Recognition of inosine 5-monophosphate dehydrogenase by a two-helix minibinder

Target, from Planctomycetes bacterium Pan216: MLACPACGAENMLGAEECEACGYDLTDLSRPESASSFERSFQDKPVRCLRDHPALTVLANQSVRDVLGLLMQRDEGCAVIVDDQGKAIGVFSERDALMQVADEEEDILDRPVGELMTTEPVTVEADAPIAFALHQMDLGGYRHLPCVDEKGIPVSMVSVRDIVTFVGHRFLEGEAPA

Starting binder, 66 residues: MREFVEKFLEYHEKQLKEMKRLLRAMSGSDDPFVIRVVRALEKLVREWEELLEDAEERLRRRRRRR

Backbone model:
């Protein structure tokens, strides 16, 4: 039996897809792929992608200030929190590009809470990177906040984070050219 | 407003360049997980290219109106 890394469902050894969620199992049910270095990335927990907490902001902060923070800290997404520190929304670089391109000049002075995505899908910090990427594929998300049991953001995972992590290690660790 | 938007666009042009470098480096891999990462990156690159081009065109139109 082989547990699906994306959803945890058990599958027969040799299965090509997870019966429950459709995750591609061919790599897991067959001998090693092209490189054991590449295979080892999918099992690492999402907390490995970053060593600092998620960027958090308040809903009444201006879009301008939030975009400045995103650039300053090289973050792709901010988590909007309430007075108790609980995640209530997200605002991403993608949201910013779409809004700035389409909106009039005063959009930058609006509170970010007016433009945020509410009720974001989240992931656990211990989740495998493969699981997070699969969830983003399923939902079309570019970012998933990691929250604790109280709903307080502790980290973030994004497509860009995964790509950067894998890409840098791919370039550094590849023994043959 | 316009100066901030230009700085924002320049920042994202720089990020797009880095993502394209990573895309090219990983595109030859046969590993199923890397293939998934490449597909996600291709979508991201396409989306950013489209959004940046549209934003730059809108900025040029605003200059001409003034």
């Amino acid at each position: 039996m082989l547990a699906c890394p994306a959803c945890g469902a058990e599958n027969m050894l040799g299965a090509e897809e997870c019966e429950a969620c459709g995750y591609d199992l061919t790599d897991l049910s067959r001998p090693e792929s092209a490189s054991s270095f590449e295979r080892s990335f999918q099992d690492k927990p999402v907390r490995c992608l970053r060593d600092h907490p998620a960027l958090t902001v308040l809903a009444n902060q201006s879009v301008r200030d939030v975009l400045g923070l995103l650039m300053q800290r090289d973050e792709g997404c901010a988590v909007i929190v309430d007075d108790q520190g609980k995640a209530i929304g997200v605002f991403s670089e993608r949201d910013a590009l779409m809004q700035v391109a389409d909106e009039e000049e005063d959009i930058l002075d609006r509170p970010v809470g007016e433009l945020m995505t509410t009720e974001p899908v989240t992931v656990e910090a211990d989740a495998p990177i493969a699981f997070a990427l699969h969830q983003m594929d399923l939902g079309g998300y570019r970012h998933l906040p990691c929250v604790d049991e109280k709903g307080i953001p502790v980290s973030m995972v994004s497509v860009r984070d995964i790509v950067t992590f894998v890409g840098h290690r791919f370039l550094e660790g590849e023994a043959p050219a | 407003m316009r100066e901030f938007v230009e700085k924002f666009l320049e920042y994202h042009e720089k990020q797009l360049k880095e993502m394209k470098r990573l895309l090219r480096a990983m595109s030859g891999s046969d590993d199923p997980f890397v293939i998934r990462v490449v597909r996600a990156l291709e979508k991201l690159v396409r989306e950013w290219e489209e959004l940046l081009e549209d934003a730059e065109e809108r900025l040029r139109r605003r200059r001409r109106r003034r």

The site was largely helical. Target Leu67, Met71 and Leu97 formed one nonpolar patch, and Val163, Val166 and Phe170 another, with Phe41 nearby. Charged target residues included Glu93, Arg94, Asp137 and Arg142. All structures and outcomes below were computed, and none was checked by experiment.

1. Ala25Val came out level with the starting design in the prediction. Binder Ala25, in the first helix, had touched target Leu171, and valine also reached Phe170. The added nonpolar contact brought no evident benefit, and the start remained the current lead.

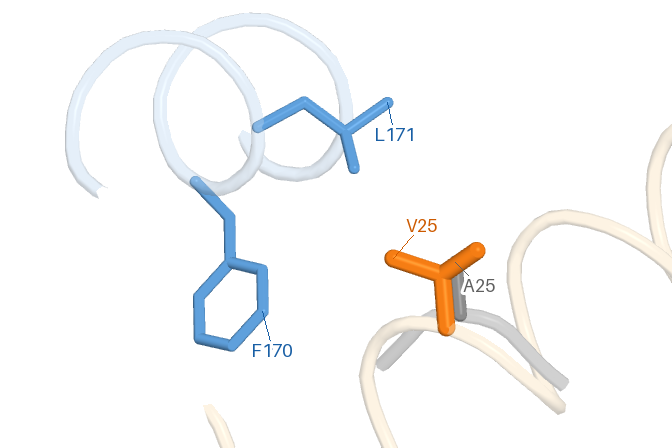
Ala25Val beside target Phe170 and Leu171, with the old side chain gray, the new one orange and target residues blue. Here and below, any dashes link polar atoms that lie close in one sampled model; the description keeps to bonds found in a majority of the models.

2. Phe4Leu/Leu9Phe/Gln15Met/Leu44Ala came out behind. Binder Phe4 had rested against target Arg64, Leu67, Met71 and Leu108, whereas leucine kept only Arg64. Binder Phe9 and Met15 gained packing on target Leu97 and Arg160, respectively, and Ala44 still met Arg142. Losing the ring at position 4 may have outweighed these gains.

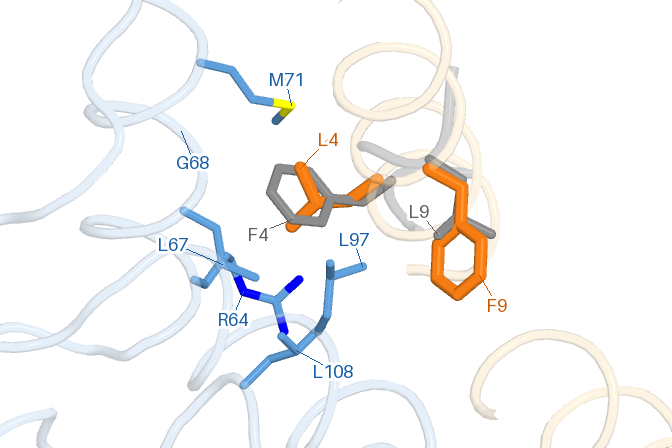
Phe4Leu/Leu9Phe with target Arg64, Leu67, Gly68, Met71, Leu97 and Leu108.

3. Phe8Leu/Ala25Ser/Met26Glu/Leu41Asn fell far behind in the prediction, and the binder could not be placed reliably. Binder Met26 had covered target Val166, Gly167 and Phe170, and Leu41 had met Val163. Putting polar groups against this nonpolar surface was a plausible cause, since burying them costs hydration.

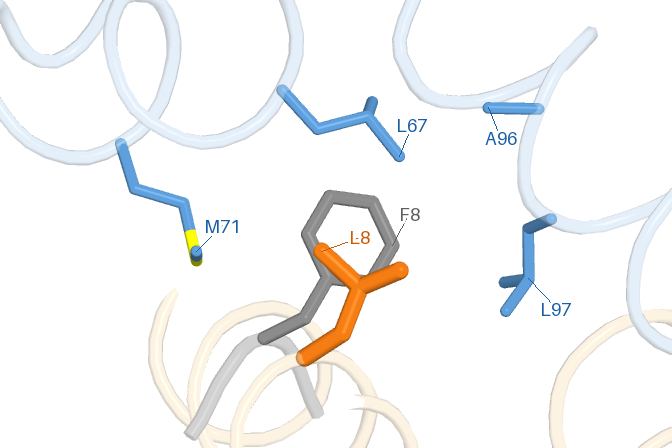
Phe8Leu with target Leu67, Met71, Ala96 and Leu97.

4. Gln15Tyr/Leu22Asn/Leu41Ile/Leu52Phe also finished far behind, with an uncertain binding geometry. Binder Leu22 and Leu41 had both leaned on target Val163, while Gln15 and Leu52 had been peripheral. Altering both leucines together might have disturbed that packing, but no single substitution could be blamed.

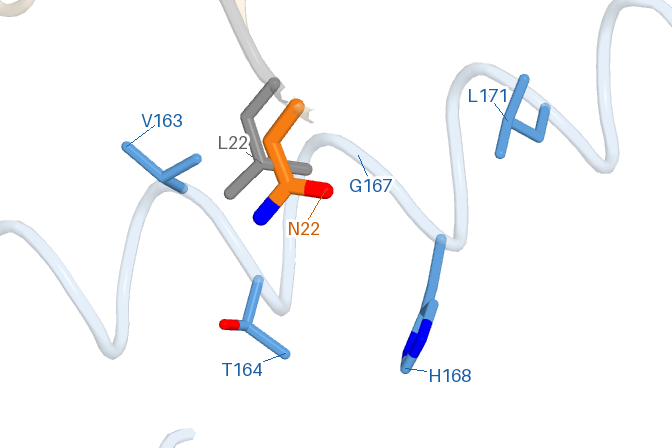
Leu22Asn near target Val163, Gly167 and Leu171.

5. With His12Val/Met26Ala/Phe33Ile/Arg58Asp, the design came out behind and had no dependable placement. The step shrank binder Met26 and removed the Phe33 ring, which had lain against target Phe41 and Leu133. It also replaced His12, beside target Glu93, and reversed the charge that had paired with target Asp102. Any of these could have contributed.

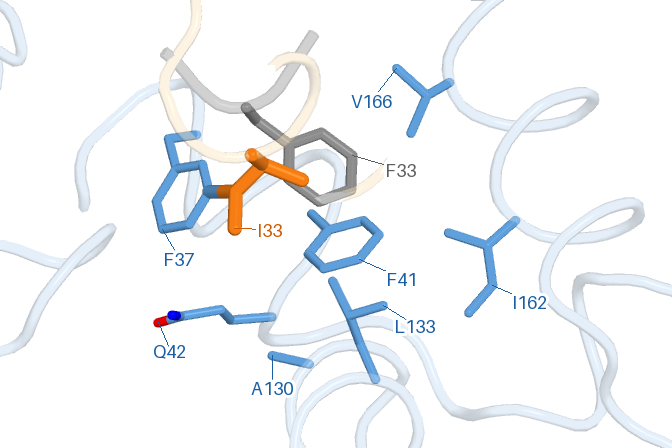
Phe33Ile near target Phe37, Phe41, Gln42 and Leu133.

6. Phe8Val made no appreciable difference to the prediction and was not kept. Binder Phe8 had contacted target Leu67, Met71, Ala96 and Leu97, while valine met Met71 and Val100. Despite its broad footprint, the ring appeared dispensable when another nonpolar group took its place.

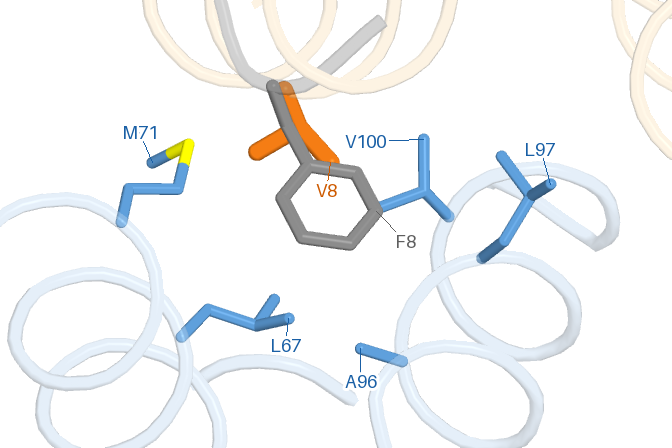
Phe8Val with target Leu67, Met71, Ala96, Leu97 and Val100.

7. Leu41Glu/Asp54Asn came out behind the current lead. In the binder's second helix, Glu41 still lay against target Val163, which offered its carboxylate no polar partner. Position 54 had only grazed target Ala101 and now made no stable contact, so the charge at position 41 seemed the likelier cause.

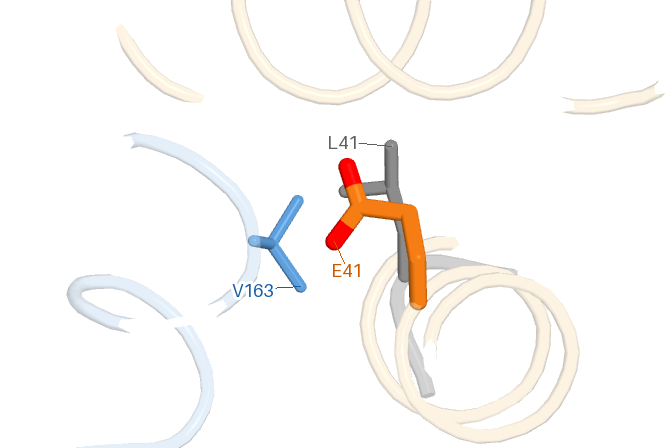
Leu41Glu beside target Val163.

8. The prediction put Phe8Leu/Ala25Ser/Phe33Met/Leu52Ala behind. Binder Met33 met target Phe37 and Glu38 in place of the ring's partners, Phe41, Gln42, Ala130 and Leu133. Binder Leu8 retained only target Met71, and Ser25 and Ala52 were marginal. Since position 8 had tolerated valine, suspicion fell more on position 33.

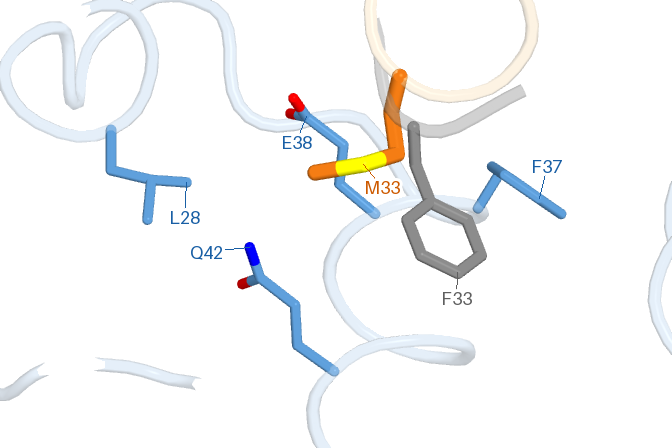
Phe33Met with target Leu28, Phe37, Glu38 and Gln42, the old binder superimposed on the new pose.

9. Phe8Trp/Lys43Ser/Leu44Met/Leu51Gln drew level with the current lead and was set aside. Binder Trp8 extended its footprint to target Leu70 and Glu93, and Met44 added Val159. Binder Gln51 gave up packing on target Leu97, while Ser43 stayed clear of the target. Gains and losses may have cancelled, or each may have mattered little.

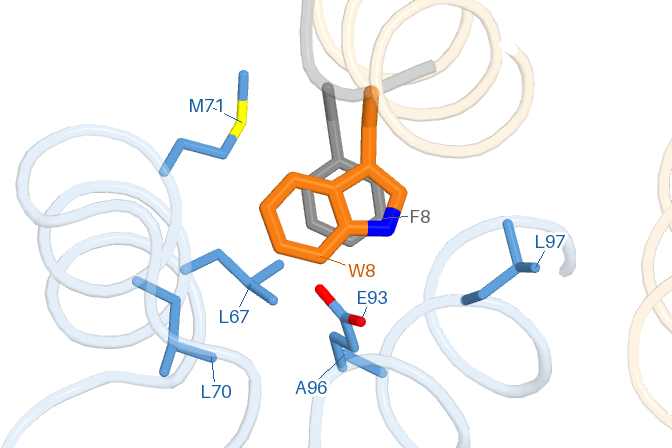
Phe8Trp with target Leu67, Leu70, Met71, Glu93, Ala96 and Leu97.

10. Asp31Ser left the prediction essentially unchanged. In the binder's connecting loop, Asp31 had sat close to the like charge of target Glu38, and serine formed a hydrogen bond to it instead. Relieving this repulsion gave no net gain, perhaps because binder Leu44 and Arg62 lost contacts elsewhere. Aspartate stayed.

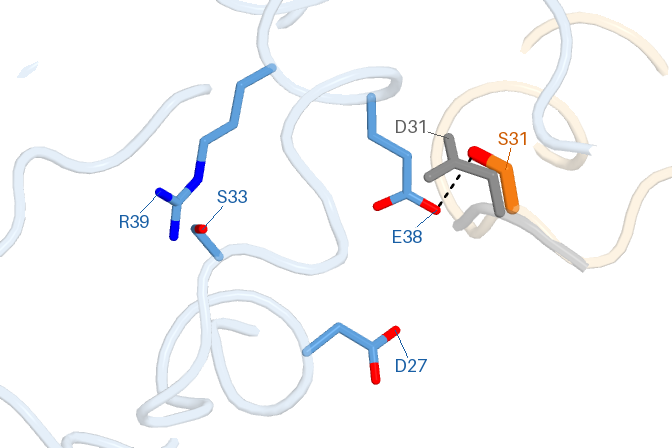
Asp31Ser with target Asp27, Ser33, Glu38 and Arg39.

11. Phe4Tyr/Ala40Trp/Leu51Met/Asp54Tyr came out behind. Binder Trp40 spread over target Leu133, Met136, Asp137 and Val159, Met51 added Arg94, and Tyr54 hydrogen-bonded to Asp102. However, binder Tyr4 lost target Leu67 and Met71, as leucine had in step 2. That shared loss suggested a preference for phenylalanine, though neither replacement was tested alone.

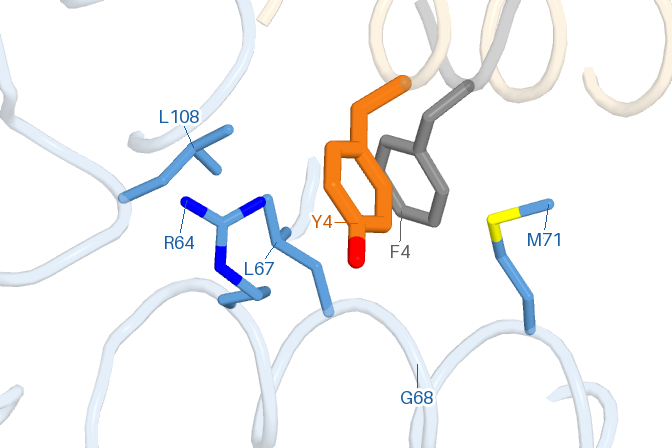
Phe4Tyr with target Arg64, Leu67, Gly68, Met71 and Leu108.

12. Glu18Lys/Met26Thr ended behind in the prediction. Binder position 18 was peripheral with either charge. Binder Thr26 merely brushed target Val163 and Gly167, where methionine had covered Val166, Gly167 and Phe170. A long nonpolar side chain seemed to suit this position, consistent with the glutamate and alanine variants.

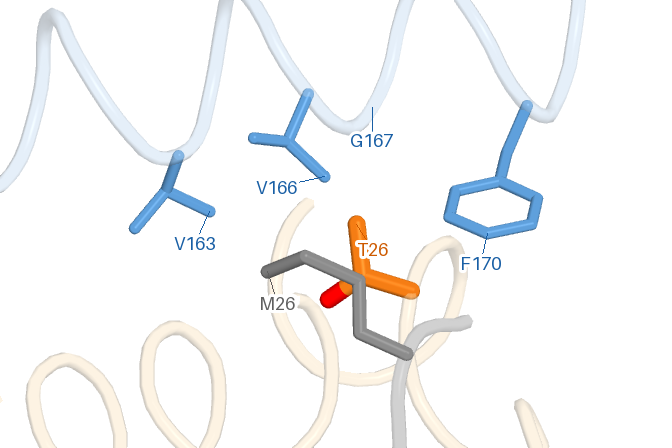
Met26Thr with target Val163, Val166, Gly167 and Phe170.

13. Met1Ser/Val34Met came out ahead and became the current lead. Binder Val34 had scarcely reached target Val166, but methionine settled against Phe37, Val166 and Phe170. Binder Ser1 gave up close packing on target Leu108, while Met19 and Leu23 gained Val163. Better coverage of the nonpolar patch probably explained the gain, although the two substitutions were not separated.

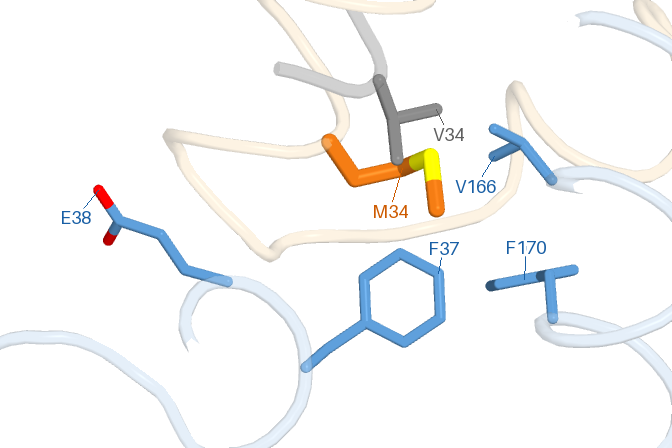
Val34Met with target Phe37, Glu38, Val166 and Phe170.

14. Trp48Leu, added to that design, came out ahead in the prediction and was carried forward. Both binder side chains lay against target Glu93 and Arg142, and the only new contact joined binder Arg36 to target Asp24. The contacts did not explain the gain, though a smaller group may have fitted more easily beside these charged residues.

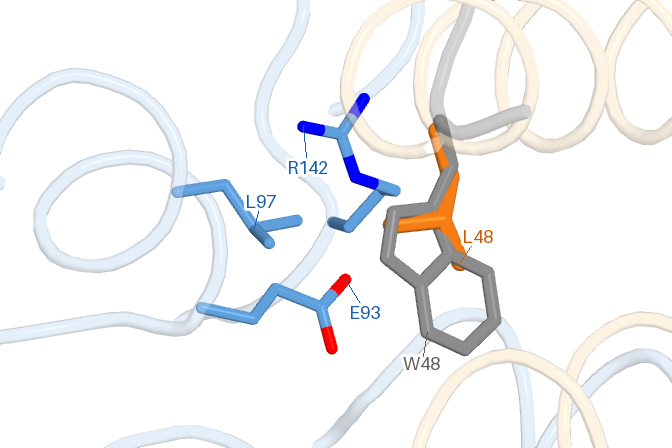
Trp48Leu with target Glu93, Leu97 and Arg142.

15. Leu22Gln/Ala25Glu/Leu44His/Leu51Glu moved ahead of the current lead and was retained. Binder Glu51 exchanged packing on target Leu97 for salt bridges with Arg94 and Arg142. Binder His44 kept target Met136 and Val159, lost Gly140 and Arg142, and hydrogen-bonded to Asp137. Binder Gln22 still met target Val163, and Glu25 remained marginal. Matching polar groups to charged partners was the likely benefit, but credit belonged to the set.

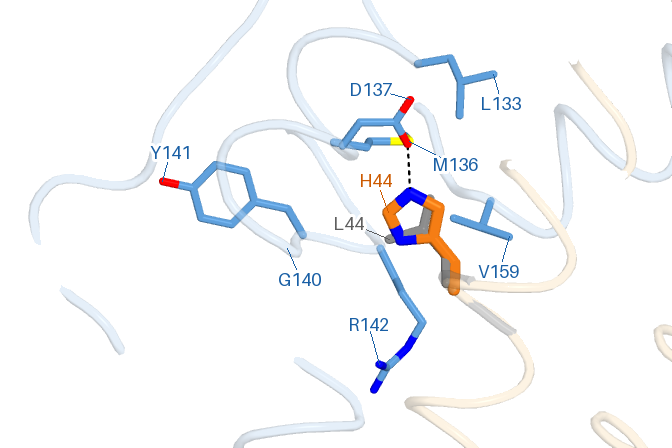
Leu44His near target Met136, Asp137, Arg142 and Val159.

The best design combined Met1Ser/Leu22Gln/Ala25Glu/Val34Met/Leu44His/Trp48Leu/Leu51Glu. It came out far ahead of the start, with a confidently predicted interface.

Final binder: SREFVEKFLEYHEKQLKEMKRQLREMSGSDDPFMIRVVRALEKHVRELEEELEDAEERLRRRRRRR

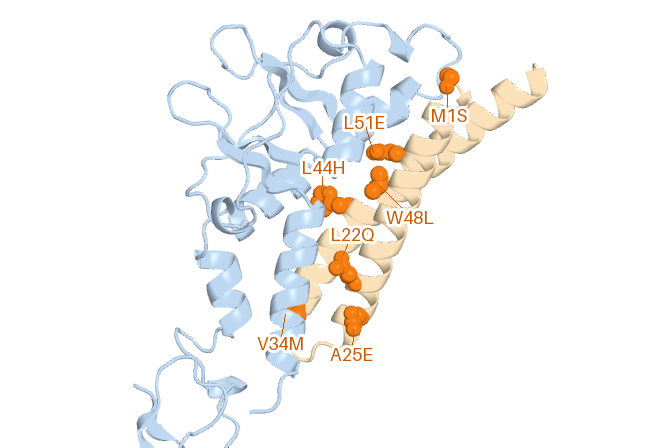
The final complex, with the target pale blue, the binder pale orange and side chains that differ from the start as orange spheres.

The predictions favored nonpolar side chains over the target's nonpolar patches: binder Phe4 on target Leu67 and Met71, Met26 and Met34 around Val166 and Phe170, Phe33 against Phe37 and Phe41, and Leu41 on Ile162 and Val163. Near the target's charged residues, they favored binder His44 beside Asp137, Glu51 paired with Arg94 and Arg142, and leucine over tryptophan at position 48, the only gain traced to a single substitution. Binder positions 8, 25 and 31 tolerated some change.

The changes to avoid, inferred from combined substitutions, were short or polar side chains at binder position 26, polar ones at 41, and replacement of Phe4 or Phe33. Extra contact alone did not reliably improve predicted binding.